The target is a DUF6908 domain-containing protein from the PVC group.

Target sequence: MKALNKNTQAILDRLIAIAKAGGGHTKIDNAPGHFMAACVEIIGKVDGHNDLVSVAHYGEQNGDAMRDPDIVFEVSEIHAWPISYRNDYMGINNEAVEYDENGMFHGCRRKMQADITDCANMLLRNIAAQQGI

Starting nanobody, numbered sequentially along the chain: QVQLQESGGGLVQAGGSLRLSCAASGNISSIFVTGWYRQAPGKEREFVAGILDDVTNYADSVKGRFTISRDNAKNTVYLQMNSLKPEDTAVYYCAAILKNELSMYWGQGTQVTVSS

Modelled complex:
Amino acid sequence: MKALNKNTQAILDRLIAIAKAGGGHTKIDNAPGHFMAACVEIIGKVDGHNDLVSVAHYGEQNGDAMRDPDIVFEVSEIHAWPISYRNDYMGINNEAVEYDENGMFHGCRRKMQADITDCANMLLRNIAAQQGI
Amino acid sequence: QVQLQESGGGLVQAGGSLRLSCAASGNISSIFVTGWYRQAPGKEREFVAGILDDVTNYADSVKGRFTISRDNAKNTVYLQMNSLKPEDTAVYYCAAILKNELSMYWGQGTQVTVSS
């Protein structure tokens, strides 16, 4: 699996720390009207130890919240990598990494996972710049 | 930057078939997601089909009738539309998301008209 680069992992670690201080979730909206808020939520665990963390932007269509996008990360002590990408405007909700019924690694769509990592590196850099993180 | 050009629209009778094409040019190696949208007169633009890598997704209204596919040699994404209905009448737009910008890029649209 392709991990986040070092600088964007540092961004994710700061976002996670903010979410933990907020009881496992936060909405970071330091430039309302100019940039989308960043929503960060710790949503579970896999491999017994690693947190699953959602980082998302939400738009709106007909009163419905629209993920644009929502990327879920598996976070270990050393590395973080995205496992899924969701975009409600594009009808995409794809899991690149699969886990068995016990939450243990089962498989990876390697090309998709690597492409999501490239997207995630850009997303996190944009959030940091836009929100002053 | 990416430019998207749709083609293949036209007039077809209900129950007929049509194949739309979306040719991409420019920085095509950065394309992450490609999809199709449609907009009927007086309605909002709605999702039809999308493709990320080799995984496809469809709106419920078109499942089983429409198929999205990709030809990497031609940098073209297709929408095969079968069993067409008058409610499929719309302008169909191709859209793409790039890895490095996360913004959606749109084509100009192609008209599909399904007569009863």

All structures and outcomes here are computed, so every statement about binding is a prediction and not a measurement.

The first candidate, V33G in the binder's CDR1, is predicted to be severely damaging. In the starting design, Val33 rests against the target's Met90 and Ile92, whereas the glycine variant yields no reliable model of the complex. Glycine removes the whole side chain and loosens the backbone, so the loss of a nonpolar contact, a less ordered loop or both may be responsible. The starting design remains the incumbent.

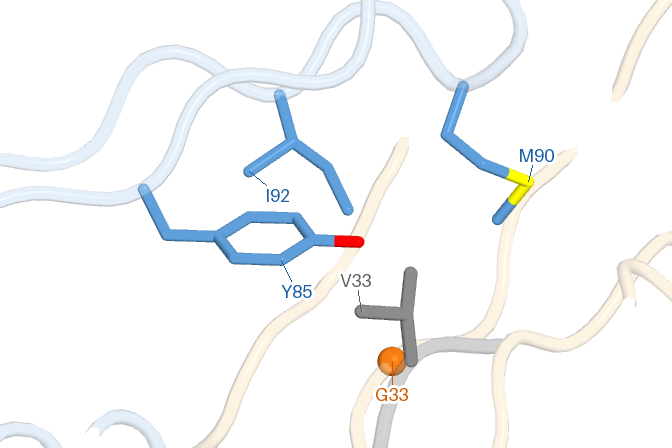
V33G is shown with the target's Tyr85, Met90 and Ile92, with the old side chain in gray, the new one in orange and target residues in blue. Here and below, any dashes link polar atoms that lie close in one sampled model; some don't hold up in repeat predictions, and the text doesn't count them.

L52M, in CDR2, ranks better than the incumbent. Leu52 contacts the target's Ile92 and Met112. Met52 keeps Met112 and, in place of Ile92, reaches Tyr85, Asn94 and Ile116, spanning the strand and helix residues of the site. Methionine is longer than leucine and unbranched, which probably lets it follow this largely hydrophobic surface further. The edit is carried forward.

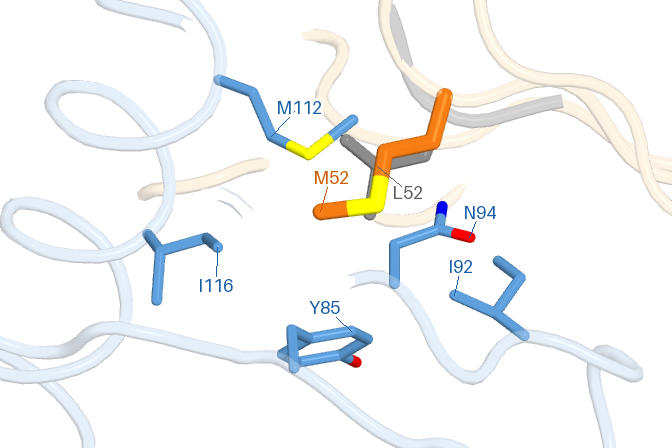
L52M is shown with the target's Tyr85, Ile92, Asn94, Met112 and Ile116.

The CDR2 edit D54S is predicted to be tolerated, leaving the rank about the same. Asp54 forms a salt bridge with Arg109 in a target loop, while the neutral Ser54 only grazes that arginine. The charge pair therefore seems to contribute little, as is common when exposed charges can be solvated by water instead. The incumbent keeps Asp54.

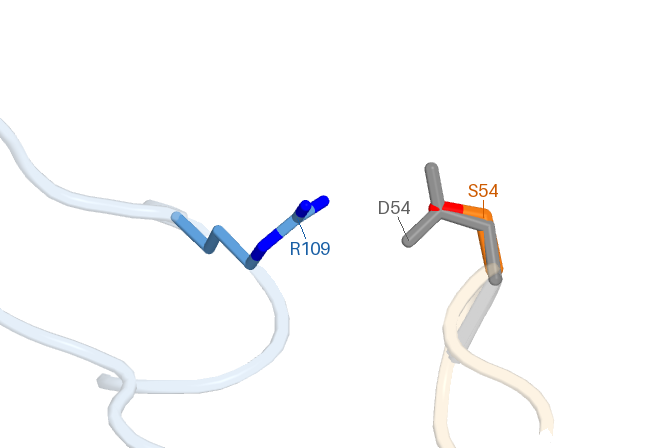
D54S is shown with the target's Arg109.

I97T, in CDR3, makes no appreciable difference to the rank. Both isoleucine and threonine lie against the target's Met90, although the candidate loses a hydrogen bond from the binder's Tyr37 to the backbone of the target's Tyr89. Threonine shares isoleucine's branching near the backbone and has a methyl group, which may be enough for this contact. The edit is not retained.

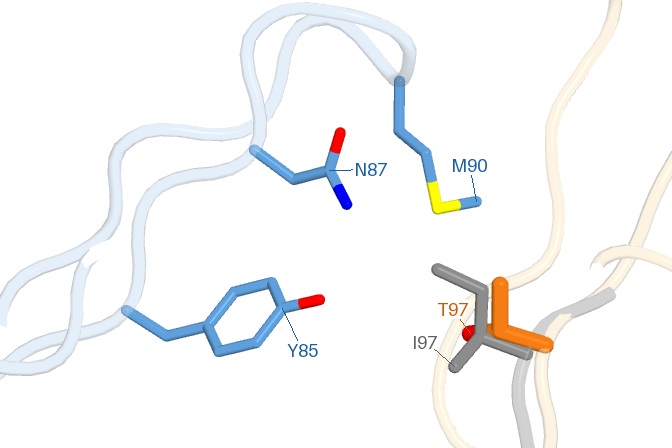
I97T is shown with the target's Tyr85, Asn87 and Met90.

In CDR1, F32L is predicted to be advantageous. Phe32 sits against the target's Tyr85 and the helix residues Asp115, Ile116 and Cys119, and Leu32 keeps all of these except Ile116. Elsewhere, the binder's Asn57 gains contact with Ile92 and its Ile97 with Asn87, while its Tyr37 loses contact with Met90. These shifts suggest that a smaller hydrophobic side chain lets the binder settle a little differently against the strands. This candidate becomes the incumbent.

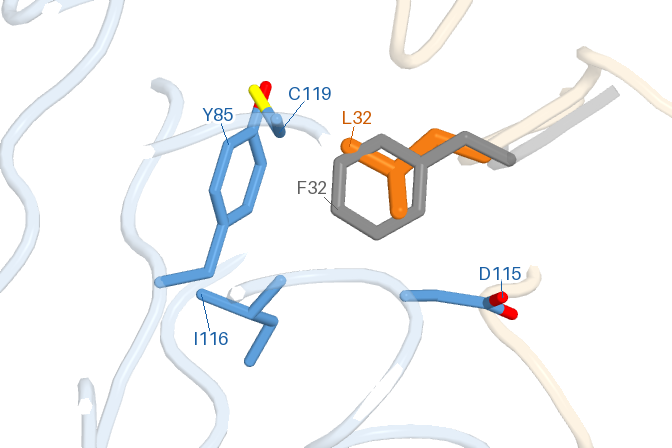
F32L is shown with the target's Tyr85, Asp115, Ile116 and Cys119.

The candidate carrying E101K in CDR3 ranks level with the incumbent. Glu101 only brushes the target's Met122, and Lys101 does the same. Reversing the charge probably matters little because neither side chain engages a charged partner on the target. Glu101 stays.

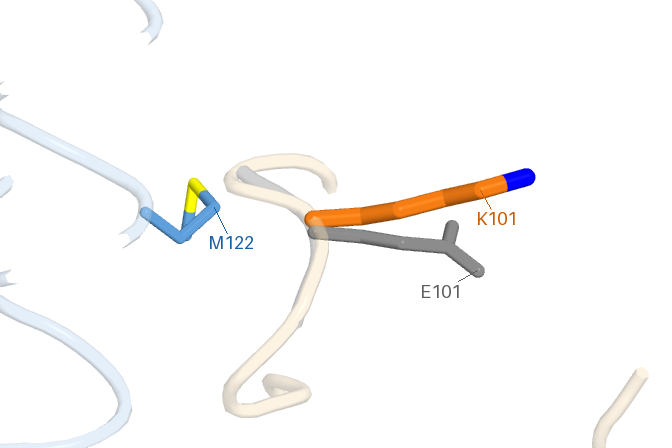
E101K is shown with the target's Met122.

K99R, also in CDR3, is expected to hurt binding. Lys99 lies along the target helix, touching Cys119 and forming salt bridges with both Asp115 and Asp118. Arg99 still touches the two aspartates but pairs only with Asp118, and it loses Cys119. The contact between the binder's Ile97 and the target's Asn87 also disappears. Positive charge alone appears insufficient here, and lysine's compact ammonium group may fit between the carboxylates better than arginine's broad guanidinium group. The incumbent is unchanged.

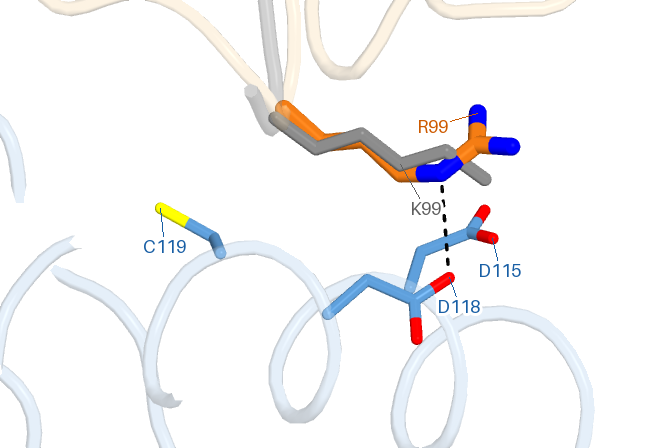
K99R is shown with the target's Asp115, Asp118 and Cys119.

With N57S in CDR2, the design ranks better. Asn57 touches the target's Ile92 and forms a hydrogen bond with Asn94. Ser57 instead lies against Gly91 and bonds to the backbone of Met90 and Gly91. The short side chain plausibly allows a close approach to the main chain, which is a less mobile partner than a side-chain amide. The gain comes despite the loss of a hydrogen bond from the binder's Glu44 to the target's Asn62, and of the contacts that the binder's Asp53 and Val55 make with Met112 and Arg109, respectively. Ser57 joins Met52 and Leu32 in the incumbent.

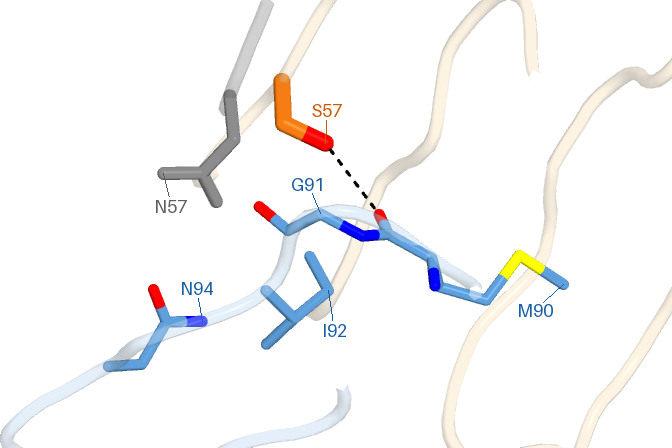
N57S is shown with the target's Met90, Gly91, Ile92 and Asn94.

V33I, in CDR1, is predicted to be neutral. Ile33 preserves valine's contacts with the target's Met90 and Ile92 and extends to Tyr85, without a benefit in rank. Together with the glycine result, this suggests that the position needs a nonpolar side chain and that valine already supplies enough bulk. Val33 is kept.

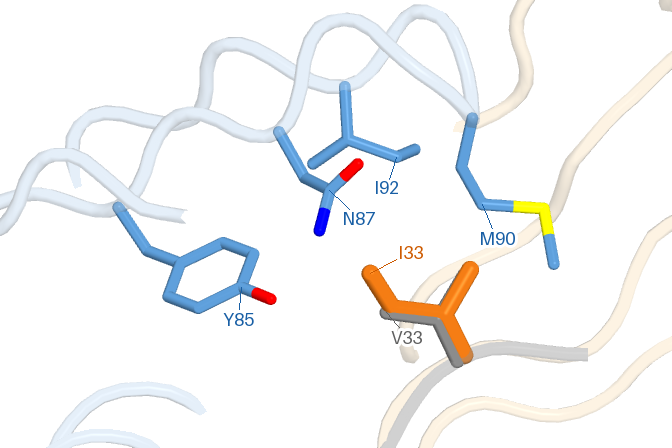
V33I is shown with the target's Tyr85, Asn87, Met90 and Ile92.

The rank is essentially unmoved by S29R in CDR1. Neither Ser29 nor the much longer Arg29 makes a persistent contact with the target, so the added positive charge presumably stays in solvent. The edit is not carried forward.

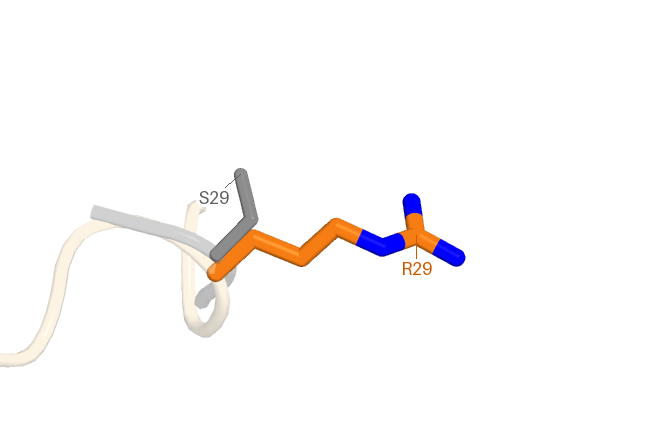
S29R is shown, with no target residue near enough to be drawn.

E101K, now made on the incumbent that contains Ser57, is again predicted to be tolerated. As before, glutamate and lysine both make only marginal contact with the target's Met122. The agreement between the two backgrounds supports the view that this CDR3 position is peripheral. The incumbent retains Glu101.

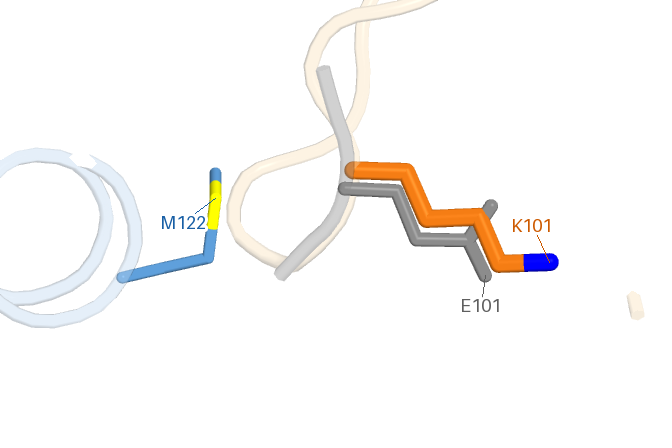
E101K is shown on the Ser57 background with the target's Met122.

G50F, in CDR2, ranks far worse. Gly50 only just reaches the target's Met90, and the phenylalanine variant has no dependable binding pose. The neighbouring interface is already occupied, with the binder's Phe47 and Ser57 meeting the target's Met90 and Gly91. A large ring probably has no room there, though it could also disturb the nanobody's own structure. Gly50 remains.

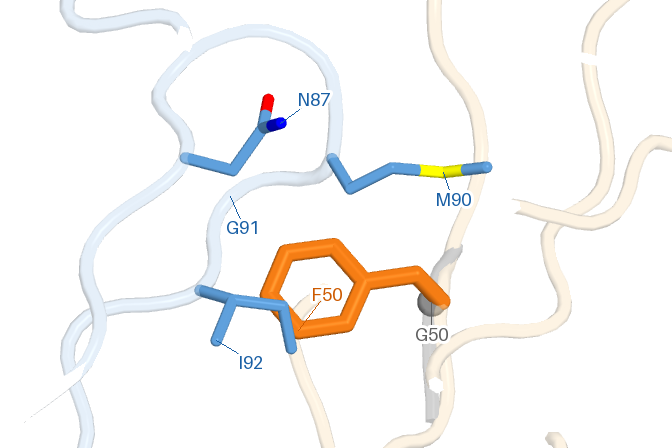
The G50F variant is laid onto the earlier design's pose, with the target's Asn87, Met90, Gly91 and Ile92 drawn.

The CDR3 edit K99N is predicted to be damaging. Lys99 pairs with the target's Asp115 and Asp118, whereas the shorter, uncharged Asn99 forms no salt bridge and only touches Asp118 and Cys119. A new backbone-to-backbone hydrogen bond with Cys119, and a contact between the binder's Met52 and the target's Asn94, do not compensate. Both replacements for Lys99 give up the salt bridge to Asp115, which suggests that engaging the two aspartates together matters. The edit is discarded.

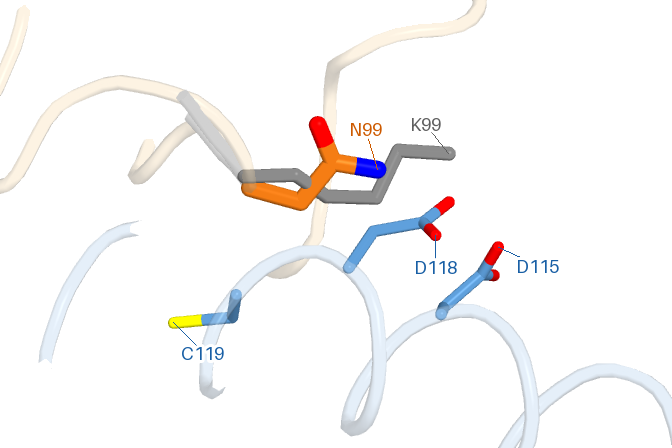
K99N is shown with the target's Asp115, Asp118 and Cys119.

M52V, in CDR2, is expected to hurt binding greatly. In the incumbent, Met52 nestles among the target's Tyr85, Ile92, Met112 and Ile116, but with valine the complex cannot be placed with confidence. Valine is also hydrophobic, yet it is short and branches next to the backbone, so it probably leaves this space unfilled. The preference for methionine over leucine, and the poor result with valine, are consistent with a need for reach. Met52 is kept.

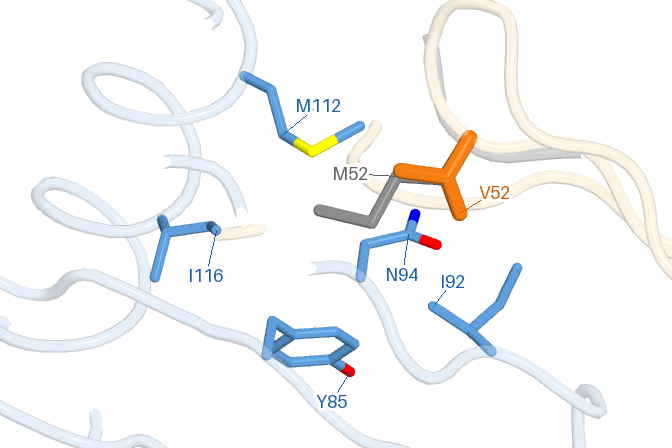
The M52V variant is laid onto the earlier design's pose, with the target's Tyr85, Ile92, Asn94, Met112 and Ile116 drawn.

T56A, in CDR2, is predicted to be advantageous. Neither Thr56 nor Ala56 holds a steady contact with the target. Elsewhere, the binder's Asp53 regains contact with Met112, its Ser57 no longer rests against Gly91, and its framework residue Arg70 comes close to the target's Lys111, a pairing of like charges that would normally be unfavorable. These contacts do not clearly explain the gain, although an indirect effect on the shape of CDR2 is possible. The candidate becomes the incumbent.

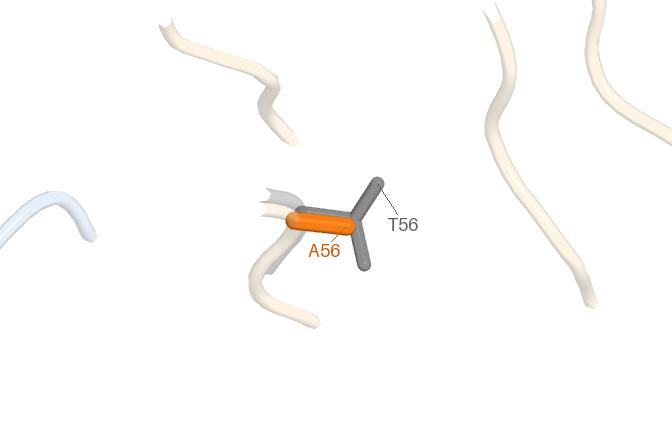
T56A is shown, with no target residue near enough to be drawn.

The best design overall combines F32L, L52M, T56A and N57S. It ranks far better than the starting nanobody, and its interface is predicted with confidence.

Final sequence: QVQLQESGGGLVQAGGSLRLSCAASGNISSILVTGWYRQAPGKEREFVAGIMDDVASYADSVKGRFTISRDNAKNTVYLQMNSLKPEDTAVYYCAAILKNELSMYWGQGTQVTVSS

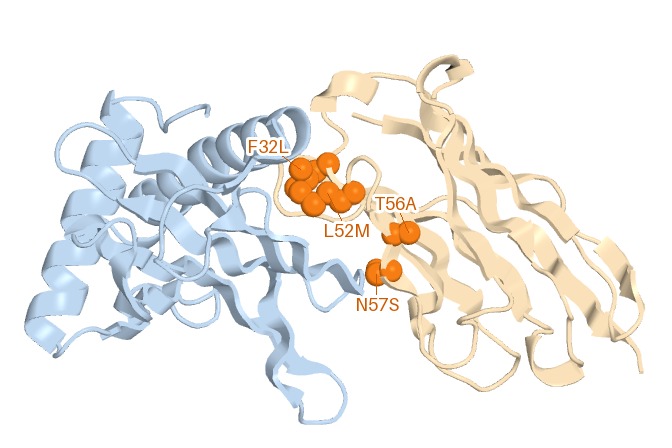
The whole final complex is shown with the target in pale blue, the binder in pale orange and the side chains that differ from the start as orange spheres.

For this target, the predictions favor a binder that covers the hydrophobic surface formed by Tyr85, Met90, Ile92, Met112 and Ile116 with side chains of well-matched size. On the binder, that means a long, flexible methionine at 52, leucine in preference to phenylalanine at 32, and valine or isoleucine at 33. The favored polar contacts come from Lys99, pairing with the target's Asp115 and Asp118, and from Ser57, bonding to the backbone of the target's Met90 and Gly91. Alanine is preferred to threonine at 56, for reasons that remain unclear.

The binder's Tyr37, Phe47, Val55, Leu102 and Met104 also line the modelled interface but are not tested, while positions 29, 54, 97 and 101 accept the replacements tried without gain. The predictions argue against arginine or asparagine at 99 and, most strongly, against glycine at 33, a bulky ring at 50 and a short branched side chain at 52.